# Substitutions in an antibody Fv against a Microbacteriaceae methyltransferase

Target methyltransferase: MMDNTGTWVAVGPAGAVGSIRRASDGFHVELYGRRGRGGTYPSLETAKGAVHAALGPLADRPEFRAH

Starting Fv, numbered sequentially along each chain: VH: QVQLQQSGAELARPGASVKLSCKASGYTLTNQEIQWLKQRPGQGLEWIGAINIKTGTTKFTQKFKDKATLTADKSSTTAYMQLSSLASEDSAVYYCARDAEDVPGLAYWGQGTTLTVSS VL: QAVVTQESALTTSPGETVTLTCRSSTGSVTGGHDANWVQEKPDHLFTGLIGGTILRAPGVPARFSGSLIGDKAALIITGAQTEDEAIYFCALFIDNTYVFGGGTKLTVL

The predicted pose of the binder on its target:
Amino acid sequence: MMDNTGTWVAVGPAGAVGSIRRASDGFHVELYGRRGRGGTYPSLETAKGAVHAALGPLADRPEFRAH
Amino acid sequence: QVQLQQSGAELARPGASVKLSCKASGYTLTNQEIQWLKQRPGQGLEWIGAINIKTGTTKFTQKFKDKATLTADKSSTTAYMQLSSLASEDSAVYYCARDAEDVPGLAYWGQGTTLTVSS
Amino acid sequence: QAVVTQESALTTSPGETVTLTCRSSTGSVTGGHDANWVQEKPDHLFTGLIGGTILRAPGVPARFSGSLIGDKAALIITGAQTEDEAIYFCALFIDNTYVFGGGTKLTVL
């Protein structure tokens, strides 16, 4: 298993709304408060887009902060 | 079990207004978004807009921002769409839809409300 | 203005695997487009099948799956059944709204 070298936190107006974790099989998305909406995406940019889309049409694109 | 029950068919004259309803049941609607769609024969589906029932926040496509008004009644978990200045191109079936807890987008649909605008 | 394009019609047989595709005029379809697949059956009966590009809605049969294939979103029906004869719409999340394709009429013979 390859080392897991990256995590990003998605930050909305009221705080953290989700995270993205790099793993050997892709980028794993987790949404705070709606954990079933996670998924594994082939790139960071597609994972970031998936986080935004999962928040719905009324939400602005969150900021993503590397950790 | 999530259910969206829409109001009955409407017949209206050009220039009038109608108010369509969509009652959500089967869950607590805190922070819930209801989305509205239009289907005309041969025109496919168009996304109109969305409303958060709890906050009243709305968003529309440019095409519908001056045609549709979205409101909600949090106590009855009902979303409303008012269509104004009706014209023949407003004749369509209108749907409400919403996401599932674990699936974003358009998992659950109401049965549709047919609006006929006749001169 | 983004245009979402689907096959206008496809024919399959019971038991076969069929793939429906969904393309955006703005470029490759990604997870950020939150592809949704919706089934329309007679008398305006709409059912959401897939959201988040890959996530099956509750109660949807396992033969339905969503994916990204090349630059498109795809709905895959593995082992099509006669009751799958319907119109399938793709919707892509673009500029905080959903843009629908024209729908694919699937015939199961």

Every structure and binding outcome described here was computed rather than measured.

## The target helix and the Leu58 loop

Changing VL glycine 31 to asparagine and VL aspartate 34 to valine produced looser predicted binding than the starting design, which remained the current lead. In CDR-L1, Gly31 had grazed target Tyr41 and the adjacent helix, while Asp34 had rested on target Ala53. The mutant could not be placed reliably, so neither substitution could be singled out.

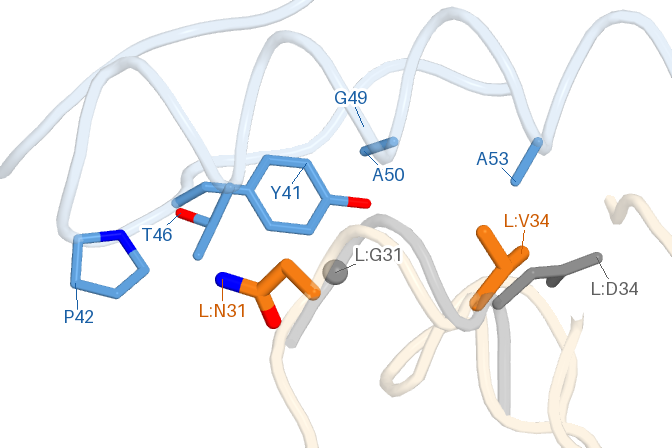
VL glycine 31 to asparagine and aspartate 34 to valine, laid onto the earlier pose near target Tyr41 and Ala53, with old side chains gray, new ones orange and target residues blue. These views use one predicted model apiece and draw its polar contacts as dashes; the discussion ignores those that don't recur across predictions.

VH glutamate 33 to aspartate was predicted to bind better and became the current lead. This CDR-H1 residue lay against target Leu58 in both forms, while VL Asn96 gained a hydrogen bond to target His52. The shorter side chain may have let the target loop settle more closely.

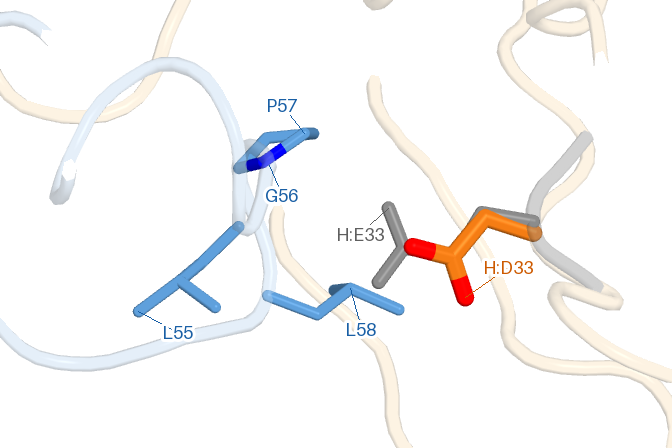
VH glutamate 33 to aspartate beside target Pro57 and Leu58.

## CDR-H3 and neighbouring loops

The computed effect of VH aspartate 99 to tryptophan with VH alanine 100 to aspartate was unfavorable. Asp99 had formed salt bridges with target Arg34 and Arg37, whereas Trp99 lay against target Ala54, Leu55 and Gly56. The backbone hydrogen bonds from VH positions 100 and 101 to target Arg37 also disappeared. Nonpolar contact apparently did not compensate for the lost polar network.

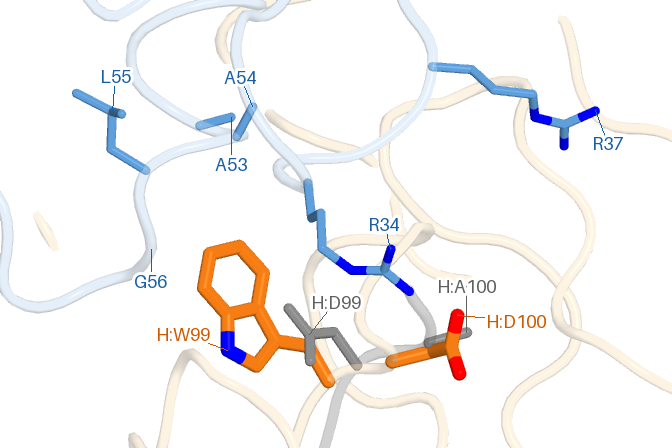
VH aspartate 99 to tryptophan and alanine 100 to aspartate, with target Arg34, Arg37 and Ala54 to Gly56.

Taken on its own, VH threonine 57 to aspartate appeared neutral in the prediction and was not kept. Both side chains only brushed target Leu58 from CDR-H2, leaving the new charge without an evident partner.

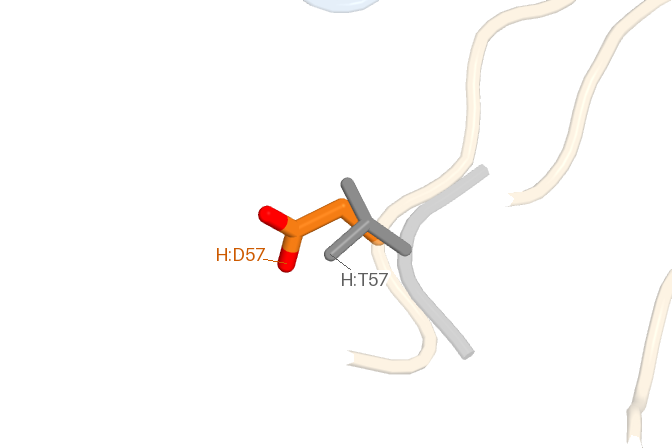
VH threonine 57 to aspartate, with no target residue close enough to be drawn.

With VH glutamate 101 to valine, the modelled hold on the target loosened. The backbone hydrogen bond to target Arg37 gave way to glancing contact with target Arg35 and Gly36. VH Pro104 and VL Leu55 also lost Arg37, and VL Asn96 lost its bond to target His52. A branched, nonpolar residue probably suited this basic loop poorly.

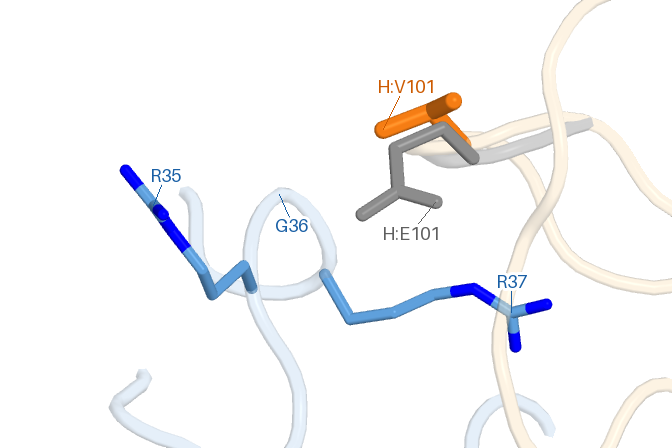
VH glutamate 101 to valine near target Arg35 to Arg37, with the old binder laid onto the new pose.

VL glycine 31 to leucine seemed to hurt predicted binding. Leucine made firmer contact with target Tyr41 than glycine had, but VL Leu55 came away from target Arg37 and VL Asn96 no longer rested on target Pro57. The added bulk may have displaced the binder.

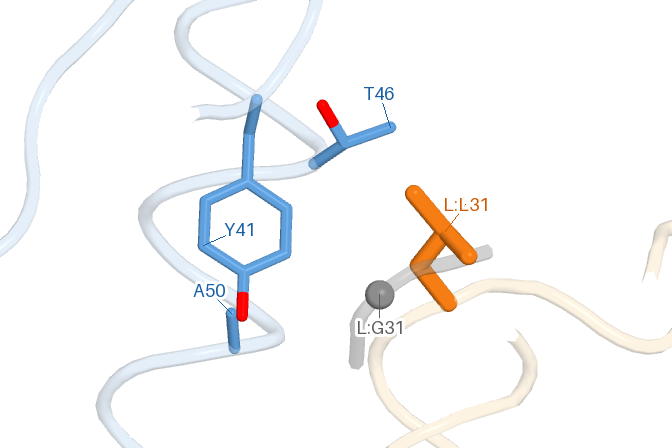
VL glycine 31 to leucine beside target Tyr41, Thr46 and Ala50.

VH valine 103 to aspartate with VH proline 104 to glutamine produced much looser predicted binding than the current lead. Val103 had skimmed target Arg37, and Pro104 had lain against target Arg37 and Ala54. No reliable pose emerged, possibly because CDR-H3 had lost both nonpolar surface and the rigidity of proline.

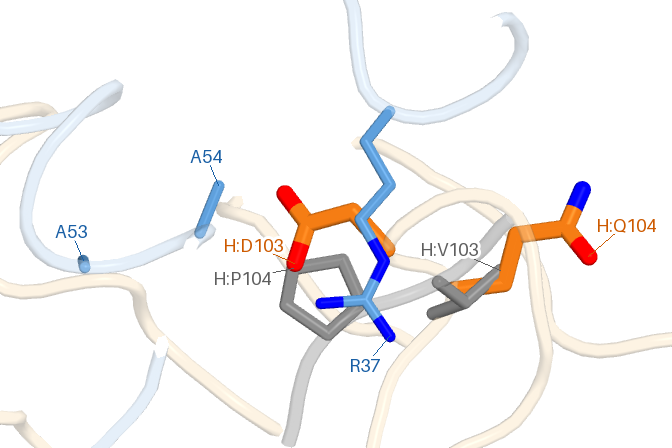
VH valine 103 to aspartate and proline 104 to glutamine, laid onto the earlier pose near target Arg37 and Ala54.

VH proline 104 to aspartate with VL glycine 31 to leucine was computed to be far worse, and the binding geometry was again uncertain. Leu31 alone had done less harm, suggesting an added cost from replacing the proline on target Ala54 with a charged residue.

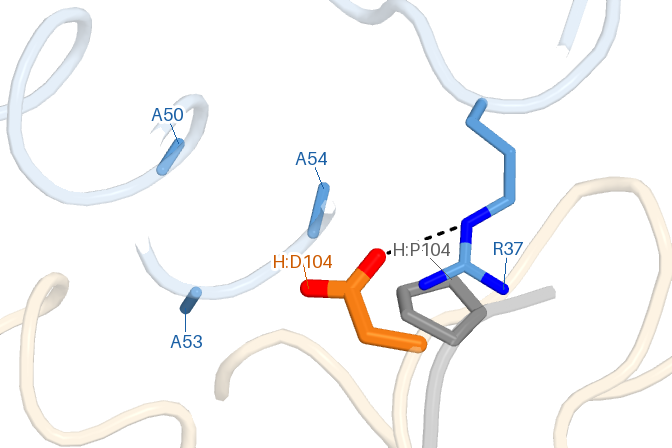
VH proline 104 to aspartate, with target Arg37, Ala50, Ala53 and Ala54.

## The VL loops along the target strand and helix

The predicted effect of VH threonine 57 to aspartate with VL threonine 30 to glycine was strongly favorable, and both were carried forward. Asp57 remained peripheral. Thr30 had pressed on target Thr46, whereas Gly30 only skirted target Ser43, Glu45 and Thr46. In CDR-L2, VL Gly52 gained a backbone hydrogen bond to target Tyr41, and VL Ile54 settled against that residue. VH Ala50 moved from target Leu58 to Pro57, and VH Pro104 left target Arg37. Since Asp57 alone had been neutral, removing the VL threonine side chain probably allowed this repositioning, although the two substitutions may have cooperated.

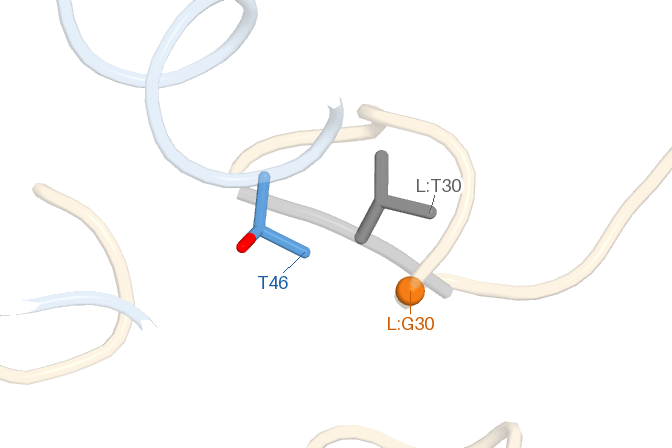
VL threonine 30 to glycine beside target Thr46, with the old binder laid onto the new pose.

Taken together, VH alanine 100 to proline and VL phenylalanine 93 to isoleucine appeared to disfavor modelled binding strongly. Position 100 lost its marginal contact with target Arg34. In CDR-L3, Phe93 had covered target His52, Ala53, Gly56 and Pro57, but isoleucine only just reached Ala53. VL Asn96 lost target Pro57 and bonded to target Asp60, while VH Gln35 met Pro57. Removing the ring was a plausible cause, though proline may also have distorted CDR-H3.

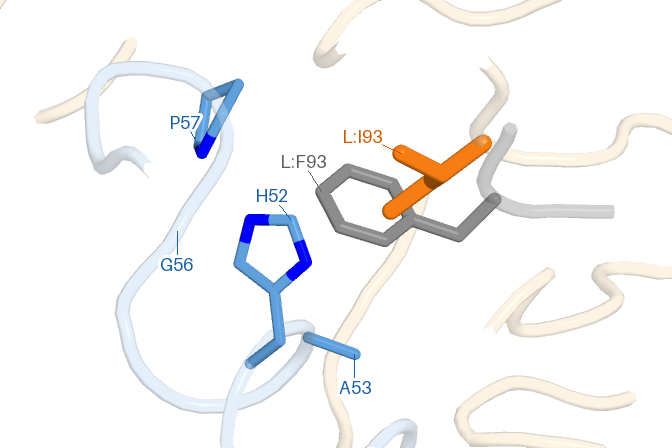
VL phenylalanine 93 to isoleucine, with target His52, Ala53, Gly56 and Pro57.

With VL glycine 52 to leucine and VL arginine 56 to methionine, the predicted hold was essentially unchanged, and neither was kept. Leu52 preserved the backbone hydrogen bond to target Tyr41 and added contact with target Ala50, Ala53 and Ala54. Met56 lost the backbone hydrogen bond that Arg56 had made to target Arg37. Gains and losses may have cancelled.

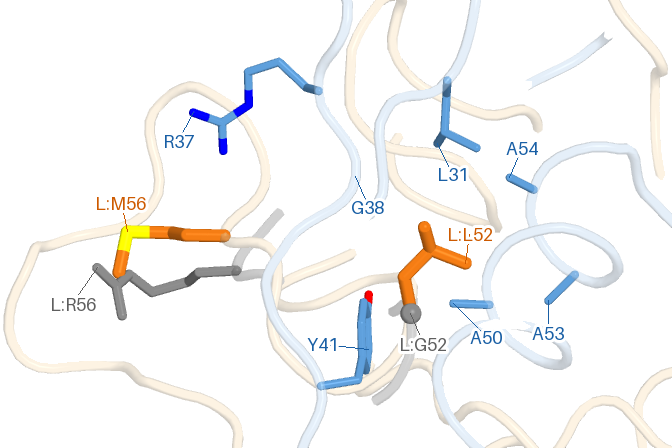
VL glycine 52 to leucine and arginine 56 to methionine, with target Arg37, Tyr41, Ala50, Ala53 and Ala54.

## The target loops on either side of the helix

VH glutamate 101 to aspartate with VL histidine 33 to glutamine seemed to help predicted binding, and this mutant became the current lead. Glu101 had by then only grazed target Arg34 and Arg35, whereas Asp101 made a backbone hydrogen bond to Arg34. VL position 33 had no persistent target contact in either form. The shorter acid was thus the likelier contributor, although it was not tested alone.

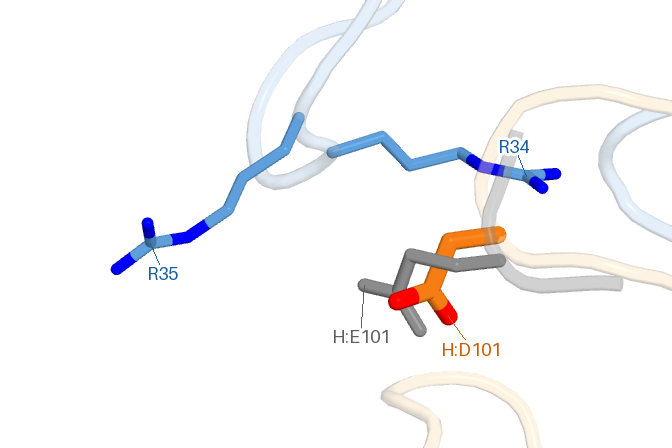
VH glutamate 101 to aspartate beside target Arg34 and Arg35.

VH aspartate 102 to isoleucine with VL phenylalanine 93 to tyrosine produced predicted binding equivalent to the current lead, which was retained. Contact at position 102 shifted from target Gly36 to Arg37. Tyr93 stayed on target His52 and Ala53 and hydrogen-bonded to the Gly56 backbone, while VH Asp33 and Gln35 picked up target Pro57. Keeping an aromatic ring apparently preserved much of the fit.

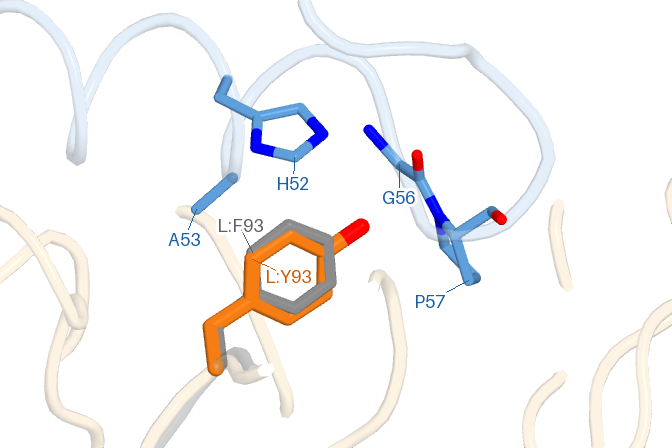
VL phenylalanine 93 to tyrosine, with target His52, Ala53, Gly56 and Pro57.

VH aspartate 101 to asparagine with VL glycine 32 to leucine was computed to bind worse. Asn101 kept the backbone hydrogen bond to target Arg34. Gly32 had lightly touched target Glu45, Thr46 and Gly49, and Leu32 did the same with Glu45 and Arg61. These contacts did not explain the decline, which could have reflected lost charge or added bulk.

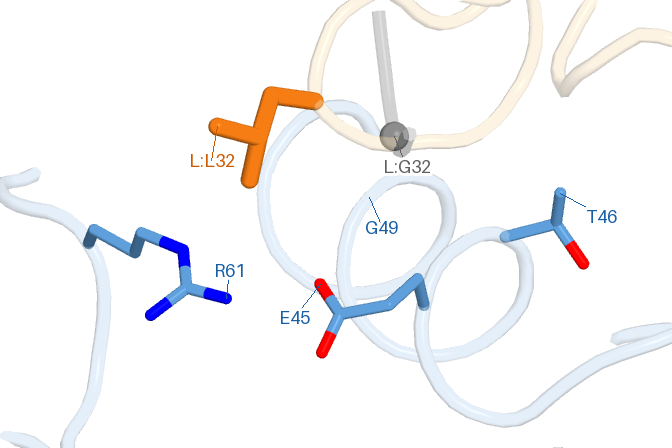
VL glycine 32 to leucine, with target Glu45, Thr46, Gly49 and Arg61.

The predicted effect of VH aspartate 33 to tryptophan with VL leucine 55 to isoleucine was strongly unfavorable. Asp33 had rested on target Leu58, and Leu55 had skimmed target Arg37 to Gly39 and Tyr41. The mutant gave no dependable pose. Crowding by tryptophan would fit the earlier preference for a shorter residue, but isoleucine could not be excluded as a cause.

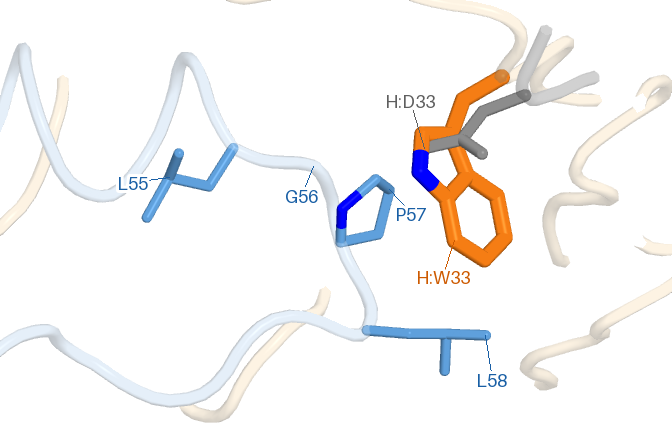
VH aspartate 33 to tryptophan beside target Leu55 to Leu58.

As a pair, VH isoleucine 51 to leucine and VH aspartate 102 to serine appeared neutral for modelled binding and were not kept. Position 51 stayed at the margin of target Leu58. Ser102 traded firm contact with target Gly36 for light contact with Gly36 and Arg37, again suggesting that this acid was dispensable.

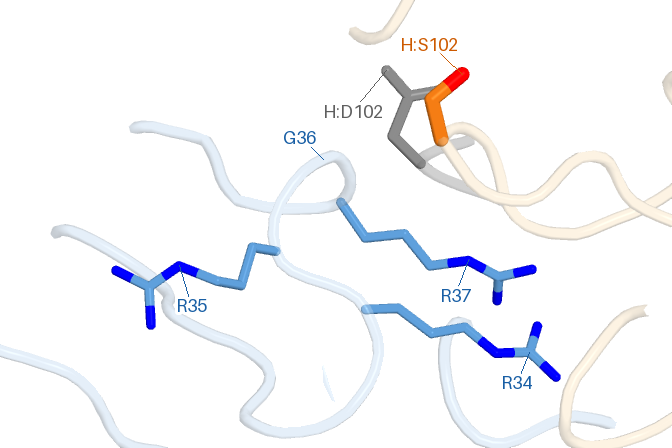
VH aspartate 102 to serine beside target Arg34 to Arg37.

## The interface as a whole

The best design carried VH Asp33, Asp57 and Asp101 with VL Gly30 and Gln33. It was predicted to bind far better than the starting Fv, with a confidently modelled interface.

Final Fv: VH: QVQLQQSGAELARPGASVKLSCKASGYTLTNQDIQWLKQRPGQGLEWIGAINIKTGDTKFTQKFKDKATLTADKSSTTAYMQLSSLASEDSAVYYCARDADDVPGLAYWGQGTTLTVSS VL: QAVVTQESALTTSPGETVTLTCRSSTGSVGGGQDANWVQEKPDHLFTGLIGGTILRAPGVPARFSGSLIGDKAALIITGAQTEDEAIYFCALFIDNTYVFGGGTKLTVL

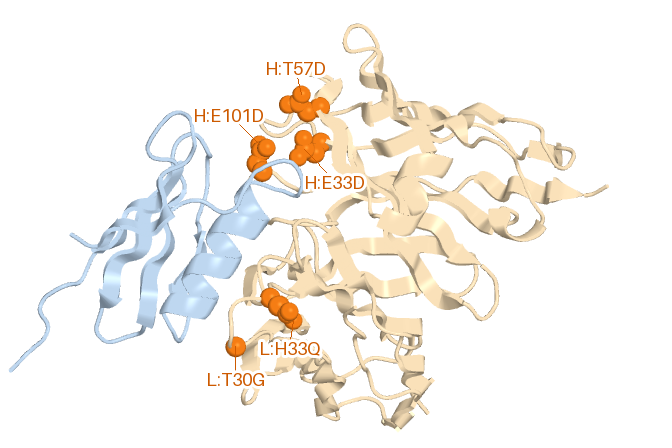
The final complex, with the target pale blue, the binder pale orange and side chains that differ from the start as orange spheres.

The predictions favored an aromatic ring at VL 93 over target His52 and Ala53, with VL Asn96 hydrogen-bonding to His52 and the backbone of Pro57 and Ala59. VH Trp47 and Ala50 supported target Pro57, and a short acid at VH 33 suited target Leu58. Along the target helix, VL Asp34 met Ala53 and VH Pro104 met Ala54. Glycines at VL 30 to 32 appeared to leave room for VL Gly52 and Ile54 to engage target Tyr41, while the target's arginine-rich loop appeared to prefer an acid at VH 101.

VH 51, 57 and 102 seemed tolerant of the changes tried. The predictions argued against bulk at VL 31 and valine at VH 101. Less certainly, because the evidence came from paired substitutions, they also disfavored tryptophan at VH 33 or 99, polar replacements for VH Pro104, and loss of the ring at VL 93.